# Antibody substitutions against an archaeal proteasome assembly chaperone family protein

The target was a proteasome assembly chaperone family protein from a Candidatus Bathyarchaeota archaeon, possibly a single domain of it. The site was mostly helical, bordered by strands and loops, and the binder was an antibody Fv.

Target sequence: MSLKFSEKTVTIEEKTLHGSICELENAVLAFFWVGEKPKLGGLSVTLPDRSSSQLLGDRGEMLSRMIGERIASGFDKIALVSTNLPMGFEGKPVLGLLNELLNDGKE

Starting Fv: VH: QVQLVQSGAEVKKPGASVKVSCKAFGYRFTYFHNHWVRQAPGQGLEWVGWIMPRKGKTNYAQKFQGRVTMTRDTSISTAYMELSRLRSDDTAVYYCARFDFITESFDIWGQGTMVTVSS VL: DIQMTQSPSSVSASVGDRVTIACRASESLGSYFNWYQQRPGKAPQLLIYAISDLQSGVPSRFSGSGSGTDFTLTINSLQPEDFATYYCQQVKSDPLTFGGGTKLEIK

Structure prediction before any mutation:
Amino acid sequence: MSLKFSEKTVTIEEKTLHGSICELENAVLAFFWVGEKPKLGGLSVTLPDRSSSQLLGDRGEMLSRMIGERIASGFDKIALVSTNLPMGFEGKPVLGLLNELLNDGKE
Amino acid sequence: QVQLVQSGAEVKKPGASVKVSCKAFGYRFTYFHNHWVRQAPGQGLEWVGWIMPRKGKTNYAQKFQGRVTMTRDTSISTAYMELSRLRSDDTAVYYCARFDFITESFDIWGQGTMVTVSS
Amino acid sequence: DIQMTQSPSSVSASVGDRVTIACRASESLGSYFNWYQQRPGKAPQLLIYAISDLQSGVPSRFSGSGSGTDFTLTINSLQPEDFATYYCQQVKSDPLTFGGGTKLEIK
Repeated sequence: MSLKFSEKTVTIEEKTLHGSICELENAVLAFFWVGEKPKLGGLSVTLPDRSSSQLLGDRGEMLSRMIGERIASGFDKIALVSTNLPMGFEGKPVLGLLNELLNDGKE
Repeated sequence: QVQLVQSGAEVKKPGASVKVSCKAFGYRFTYFHNHWVRQAPGQGLEWVGWIMPRKGKTNYAQKFQGRVTMTRDTSISTAYMELSRLRSDDTAVYYCARFDFITESFDIWGQGTMVTVSS
Repeated sequence: DIQMTQSPSSVSASVGDRVTIACRASESLGSYFNWYQQRPGKAPQLLIYAISDLQSGVPSRFSGSGSGTDFTLTINSLQPEDFATYYCQQVKSDPLTFGGGTKLEIK
């Protein structure tokens, strides 16, 4: 069995933002980065009750935690979220890309 | 296209029950919560509750607790709301809506189902 | 429960006018605030989410603003199709609640 990631990109001011999401039985994995190759960044884990921990990164990495809380609440699963973004990159496009990832299902 | 399609209008007598269906098209039904909102004739919008299709978890507004039951069938992407012990002030259009937890908004609404309760 | 007070309850205006609709919450909402448009005989439609973000397909003459407990919907250069009732909504906590509505009538 292999993990299957859904992937999307959006170009913003000549930067390519990538998003990737994989649903497991008990968790959702989500990765966001800017640039050609995937990179791990601020990394958070959030439980379904919205309790969360930042595993990697510092105070500038609140976006991964915010996304994780939304995913964990929405899916009622553990959320593991990584964001690797340039300094000052706006969070709104990341949420938009997550929305596109979730709405790409044709069921 | 993304849409929610509801069952047709219902006419009921006081004391009866009604079950309204809401079928989802064009998106993954289990990824989003399904909410119900009603609107009495000439009145505003009143939240009834939600169901999480993935697990069947629900939350109901206090005034409907004990009279409303929300269920779903994930195999046909359909949510249901049943309201029991109907009374005339339950006469309203009942809407289902998708709650997008990313934008935290009701971004897709069903067309509404008129439920008329009359003696 | 969070109460939403909307004003005015109705307004009459001419095509081309600027219209402002206010909504006040009984407690601070953060960004958990939306606007909906409901045309006669139709279901409500999302207009603005997160205070100021326009839903896809919404004309730029609509804008939202505010913070804390006070929020405003503005329609610049009113058009005939804007005849509708407008509702504000909080999504900070269950039970989700709406304002009482503002009916916009075109002269």

All the structures below, like every gain, loss and unchanged result, were estimated by computation and not measured. Residues are numbered sequentially along each chain, not by an antibody scheme. Each mutant was built from and compared with the parent sequence, meaning the best design up to that point.

## Heavy-chain CDR-H2 and CDR-H3

Heavy-chain M52N was inferior by the score and was dropped. It replaced a flexible, nonpolar CDR-H2 side chain with a shorter amide. Neither this mutant nor the starting Fv could be placed reliably on the target, so contacts could not explain the difference.

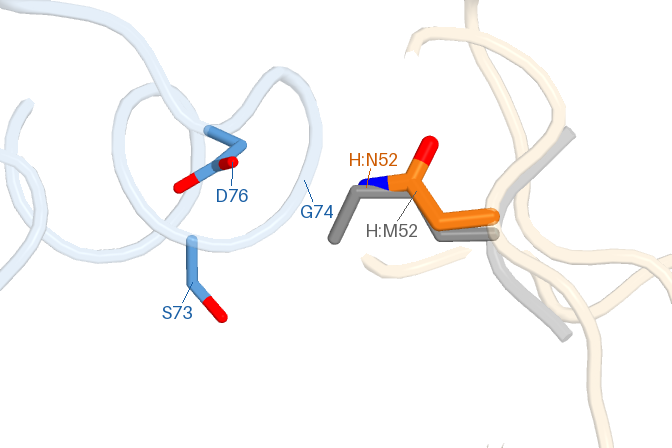
Heavy-chain M52N is shown with the old side chain in gray, the new one in orange, and target Ser73, Gly74 and Asp76 in blue. Each close-up shows one of several predicted models, with close polar atoms joined by dashes; some don't hold up in repeat predictions, and the text doesn't count them.

Heavy-chain I102V was predicted to bind far more tightly and became the parent sequence. The Fv now had a well-defined position, with heavy-chain Val102 nestled against target Leu95, Leu98 and Asn99 and its backbone hydrogen-bonded to target Arg70. Valine is branched like isoleucine but one carbon smaller, so it may have fitted a helical surface where isoleucine was crowded.

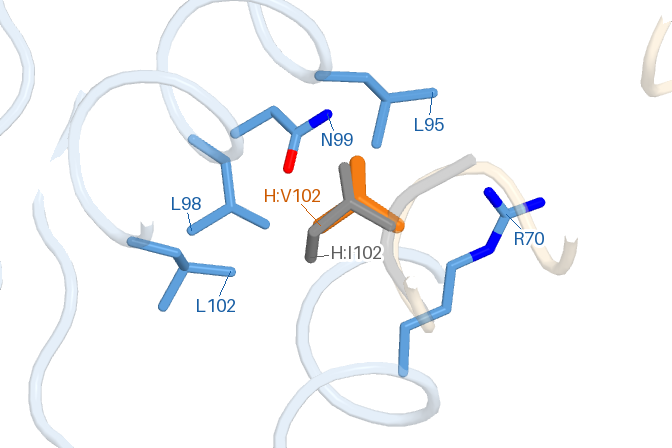
Heavy-chain I102V is shown with target Arg70, Leu95, Leu98, Asn99 and Leu102.

## Around target Phe75 and Leu102

The heavy-chain pair R28Y/F101L was predicted to diminish binding sharply and was discarded. Heavy-chain Arg28 had hydrogen-bonded to the backbone of target Asp104, whereas tyrosine rested against target Lys106. Heavy-chain Leu101 kept the phenylalanine's contacts with target Arg70, Gly74, Phe75 and Leu102 but lost Ile71. Elsewhere, heavy-chain Glu104 gained a salt bridge to target Arg70, and heavy-chain Asp100 lost its hydrogen bond to target Asn99. The lost hydrogen bonds may have mattered, but the two substitutions could not be judged separately.

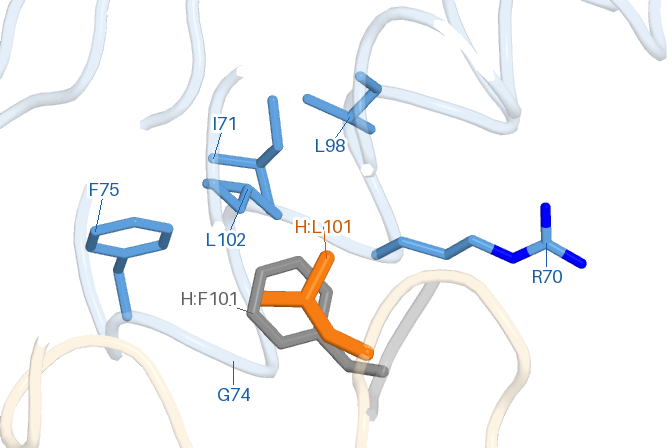
Heavy-chain F101L appears with target Arg70, Ile71, Gly74, Phe75, Leu98 and Leu102.

Heavy-chain Y31F was far inferior by the score, so tyrosine stayed. It had lain against target Phe75 and Leu102, and without its hydroxyl the Fv no longer had a reliable modelled position. The hydroxyl may suit the polar edge of this patch, although the tyrosine's contacts did not explain so large a loss.

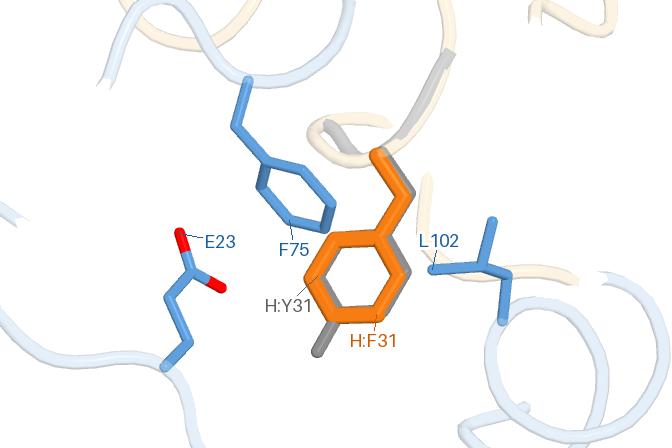
Heavy-chain Y31F is drawn beside target Glu23, Phe75 and Leu102.

## Along the helix bearing target Asn99 and Asn103

Heavy-chain D100N was predicted to boost binding and joined I102V in the parent sequence. Both aspartate and asparagine hydrogen-bonded to target Asn99, so no new contact accounted for the gain. A neutral amide is generally cheaper to remove from water than a carboxylate, which could have helped opposite an uncharged partner.

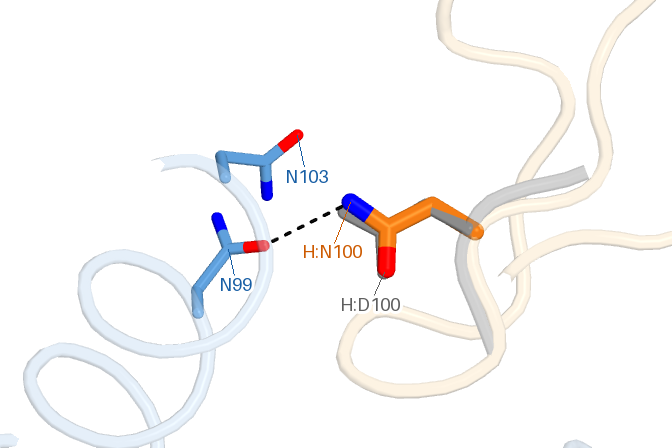
Heavy-chain D100N is shown with target Asn99 and Asn103.

Heavy-chain G26P/T103R left predicted binding about the same and was not kept. Heavy-chain Gly26 had only grazed target Glu107, and proline made no lasting contact. At heavy-chain position 103, arginine brushed target Asn99 just as threonine had. Both positions appeared peripheral.

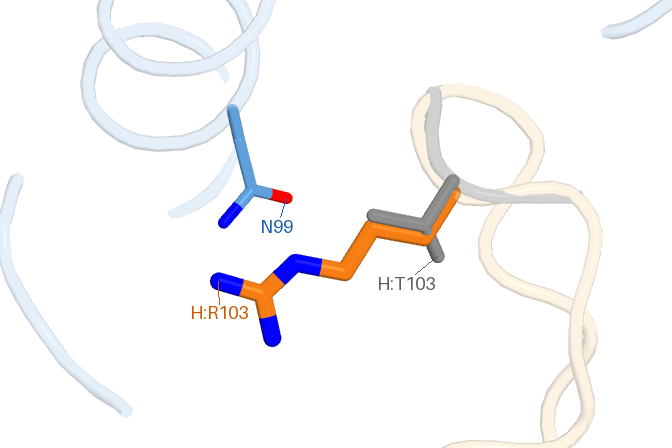
Heavy-chain T103R is drawn with target Asn99.

With heavy-chain F32L, the Fv was predicted to bind far more weakly, and the parent sequence stood. This CDR-H1 phenylalanine had lightly touched target Leu102 and Asn103, while leucine retained only the touch on Leu102. Such a small contact change hardly explained the result, so the ring may also have supported the shape of the binding loops.

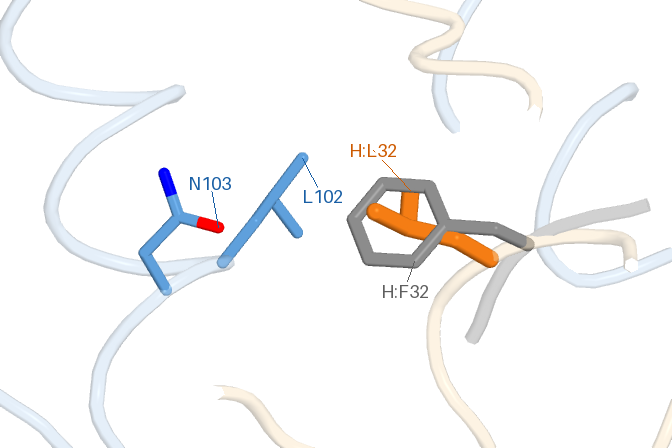
Heavy-chain F32L appears beside target Leu102 and Asn103.

## Around target Arg70

Heavy-chain E104D was about equal by the score and was not adopted. Glutamate had leaned against target Arg70. Aspartate formed a salt bridge with it, and the backbone of heavy-chain Phe101 gained a hydrogen bond to the same arginine. The cost of stripping water from these polar groups may have offset the added interactions.

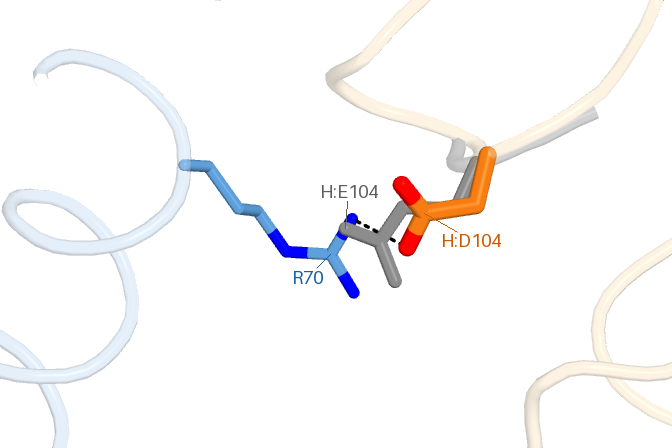
Heavy-chain E104D is shown with target Arg70.

Light-chain S31T made little difference to predicted binding, so serine remained. It had made only glancing contact with target Arg70, and threonine held no steady contact at all. This CDR-L1 position apparently had little to lose.

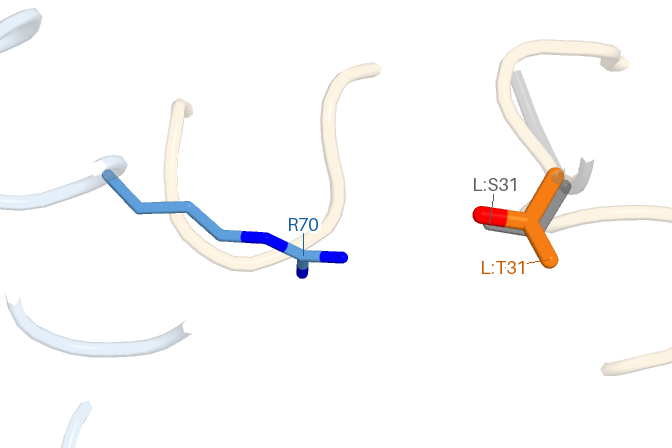
Light-chain S31T is drawn with target Arg70.

## CDR-H1 and the flanks of CDR-H3

Heavy-chain Y31W was predicted to diminish binding and was set aside. Tryptophan still covered target Phe75 and Leu102 and added a hydrogen bond to target Glu23, but heavy-chain Arg54 lost its packing against target Phe75. The larger ring may have displaced that neighbor. Together with Y31F, this suggested that both the size and the polar tip of tyrosine mattered.

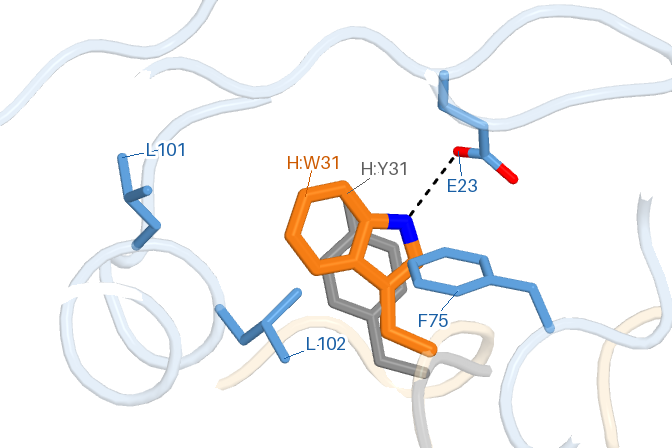
Heavy-chain Y31W appears with target Glu23, Phe75, Leu101 and Leu102.

Heavy-chain T103Q was level with the parent sequence by the score and was not retained. Glutamine skimmed target Arg70 as well as Asn99, but neither contact was substantial, consistent with a tolerant position at the rim.

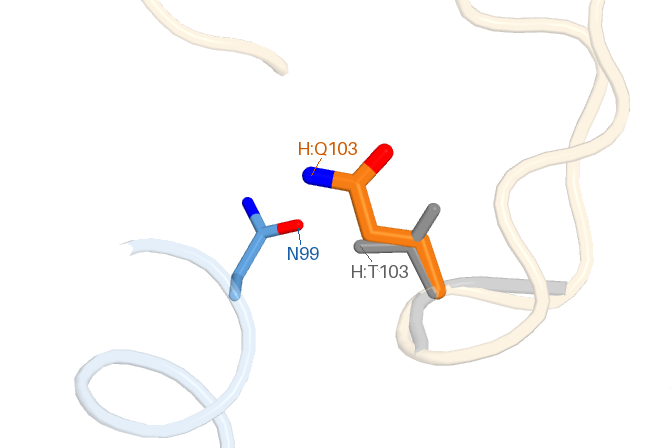
Heavy-chain T103Q is shown beside target Asn99.

The heavy-chain Y27R mutant was predicted to bind more weakly and was dropped. Tyrosine had only brushed target Asn103 and Glu107. Arginine instead lay against target Lys106, and heavy-chain His33 lost its hydrogen bond to the backbone of target Gly74. Neighboring positive charges or a shift in CDR-H1 could have been responsible.

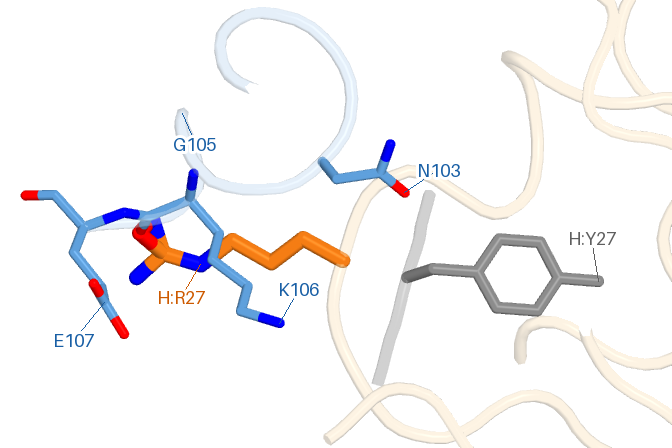
Heavy-chain Y27R is drawn with target Asn103, Gly105, Lys106 and Glu107.

Heavy-chain R98T was inferior by the score, so arginine stayed. From the base of CDR-H3 it had hydrogen-bonded to target Asn103, whereas threonine made no persistent target contact. The shorter side chain probably could not span the gap.

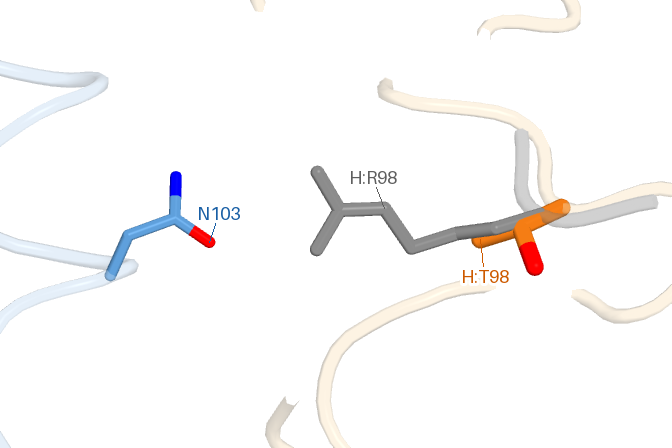
Heavy-chain R98T is shown with target Asn103.

## CDR-H3 and CDR-L2

Combining heavy-chain and light-chain substitutions, respectively, F101L/D53N left predicted binding essentially unchanged and was not carried forward. Heavy-chain Leu101 kept target Arg70, Phe75 and Leu102 but lost Ile71 and Gly74, and heavy-chain Arg54 came away from target Phe75. The salt bridge from light-chain Asp53 to target Lys92 became a hydrogen bond. Leucine's apparent tolerance here pointed toward R28Y as the cause of the earlier R28Y/F101L loss, although the parent sequences differed and neither substitution was tested alone.

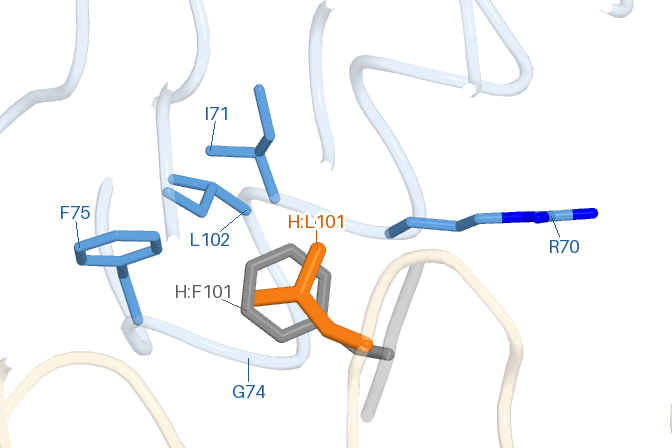
Heavy-chain F101L appears with target Arg70, Ile71, Gly74, Phe75 and Leu102.

Heavy-chain T103N was neutral by the score, and threonine was retained. Asparagine gave up even the faint contact with target Asn99. As with arginine and glutamine, the result implied that this side chain contributed little to the interface.

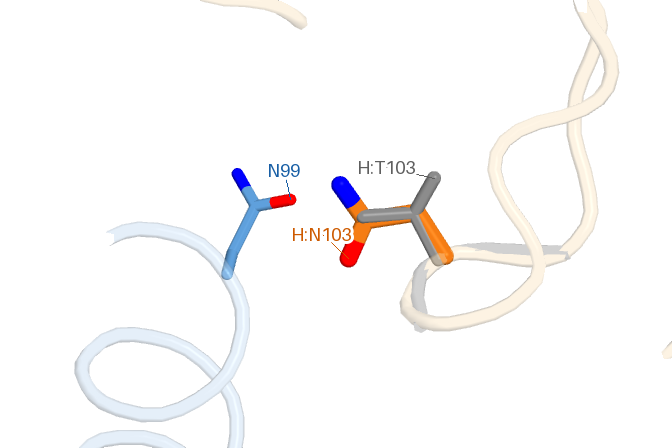
Heavy-chain T103N is drawn beside target Asn99.

## Around target Gly74, Phe75 and Asp76

Heavy-chain Y31N/M52R was predicted to bind more weakly and was discarded. Heavy-chain Asn31 still touched target Leu102 and hydrogen-bonded to its backbone, but no longer reached target Phe75. Where heavy-chain Met52 had rested on target Asp76, arginine formed a salt bridge with it and a hydrogen bond to the backbone of target Ser73. Heavy-chain Tyr27 and His33 gained packing on target Asn103 and Gly74, respectively. However, heavy-chain Lys55 lost its salt bridge, packing and backbone hydrogen bond with target Asp76. Arginine may simply have taken over the lysine's partner while aromatic packing was sacrificed, but the two effects were not separated.

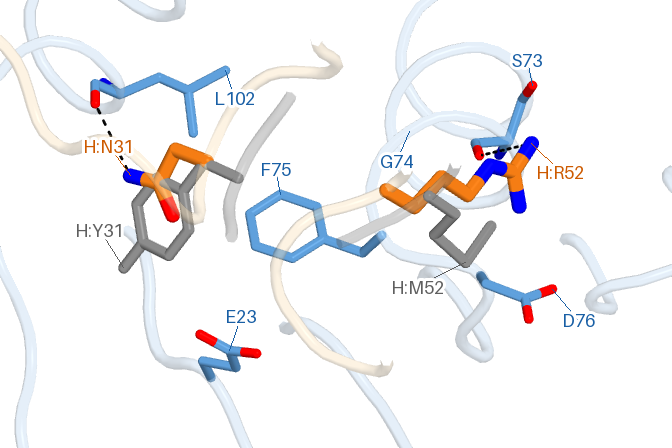
Heavy-chain Y31N/M52R is shown with target Glu23, Ser73, Gly74, Phe75, Asp76 and Leu102.

Heavy-chain K55N/F101P was superior by the score and became the parent sequence. Heavy-chain Asn55 replaced the lysine's interactions with a hydrogen bond to target Asp76. Heavy-chain Pro101 kept target Gly74 and Leu102 while giving up Arg70, Ile71 and Phe75, and heavy-chain His33 gained packing on target Gly74. Proline may have stiffened CDR-H3 or allowed a closer approach to the glycine, but the predicted gain could be assigned only to the pair.

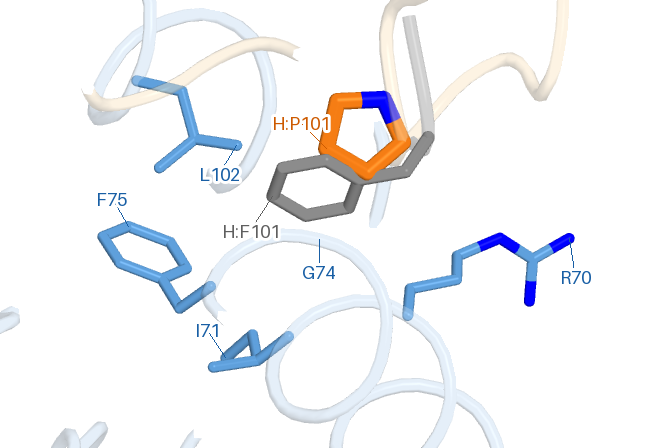
Heavy-chain F101P is drawn with target Arg70, Ile71, Gly74, Phe75 and Leu102.

## The interface as a whole

The best design carried heavy-chain K55N/D100N/F101P/I102V with an unchanged light chain, and was predicted to bind far more tightly than the starting Fv.

Final Fv: VH: QVQLVQSGAEVKKPGASVKVSCKAFGYRFTYFHNHWVRQAPGQGLEWVGWIMPRNGKTNYAQKFQGRVTMTRDTSISTAYMELSRLRSDDTAVYYCARFNPVTESFDIWGQGTMVTVSS VL: DIQMTQSPSSVSASVGDRVTIACRASESLGSYFNWYQQRPGKAPQLLIYAISDLQSGVPSRFSGSGSGTDFTLTINSLQPEDFATYYCQQVKSDPLTFGGGTKLEIK

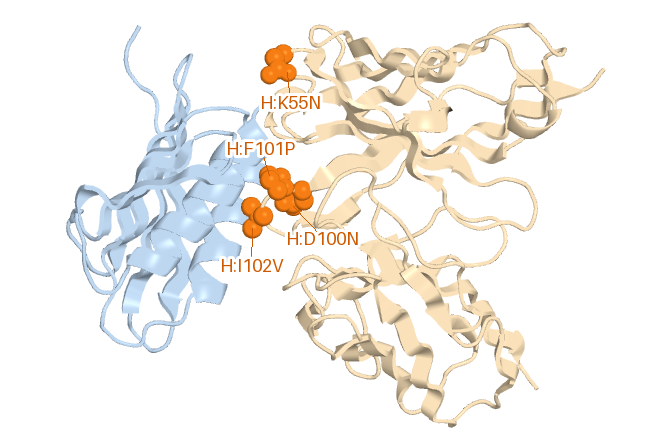
The whole final complex is shown with the target in pale blue, the binder in pale orange, and the side chains that differ from the start as orange spheres.

The predictions favored a compact CDR-H3 against the target's helices. The clearest preference was for valine over isoleucine at heavy-chain position 102, against target Leu95, Leu98, Asn99 and Leu102. Nearby, they favored neutral heavy-chain Asn100 opposite target Asn99 and the long reach of heavy-chain Arg98 to target Asn103. Heavy-chain Pro101 and Asn55 were favored together. In CDR-H1, the preferred residues were heavy-chain Tyr31 over target Phe75 and Leu102, the aromatic heavy-chain Tyr27 and Phe32, and probably heavy-chain Arg28.

Polar contacts surrounded this core in the final model. Heavy-chain Arg54 and Lys57 formed salt bridges with target Glu23 and Asp76, respectively, and heavy-chain Glu104 with target Arg50 and Arg70. Light-chain Asp53 paired with target Lys92, and light-chain Tyr32 hydrogen-bonded to target Arg50. Their individual contributions were largely untested, while heavy-chain position 103 and light-chain position 31 tolerated the substitutions tried.

The predictions argued against extra bulk at heavy-chain position 102, shortening heavy-chain Arg98, replacing the CDR-H1 tyrosines or phenylalanine, and adding polar contacts at the expense of a neighbor's packing.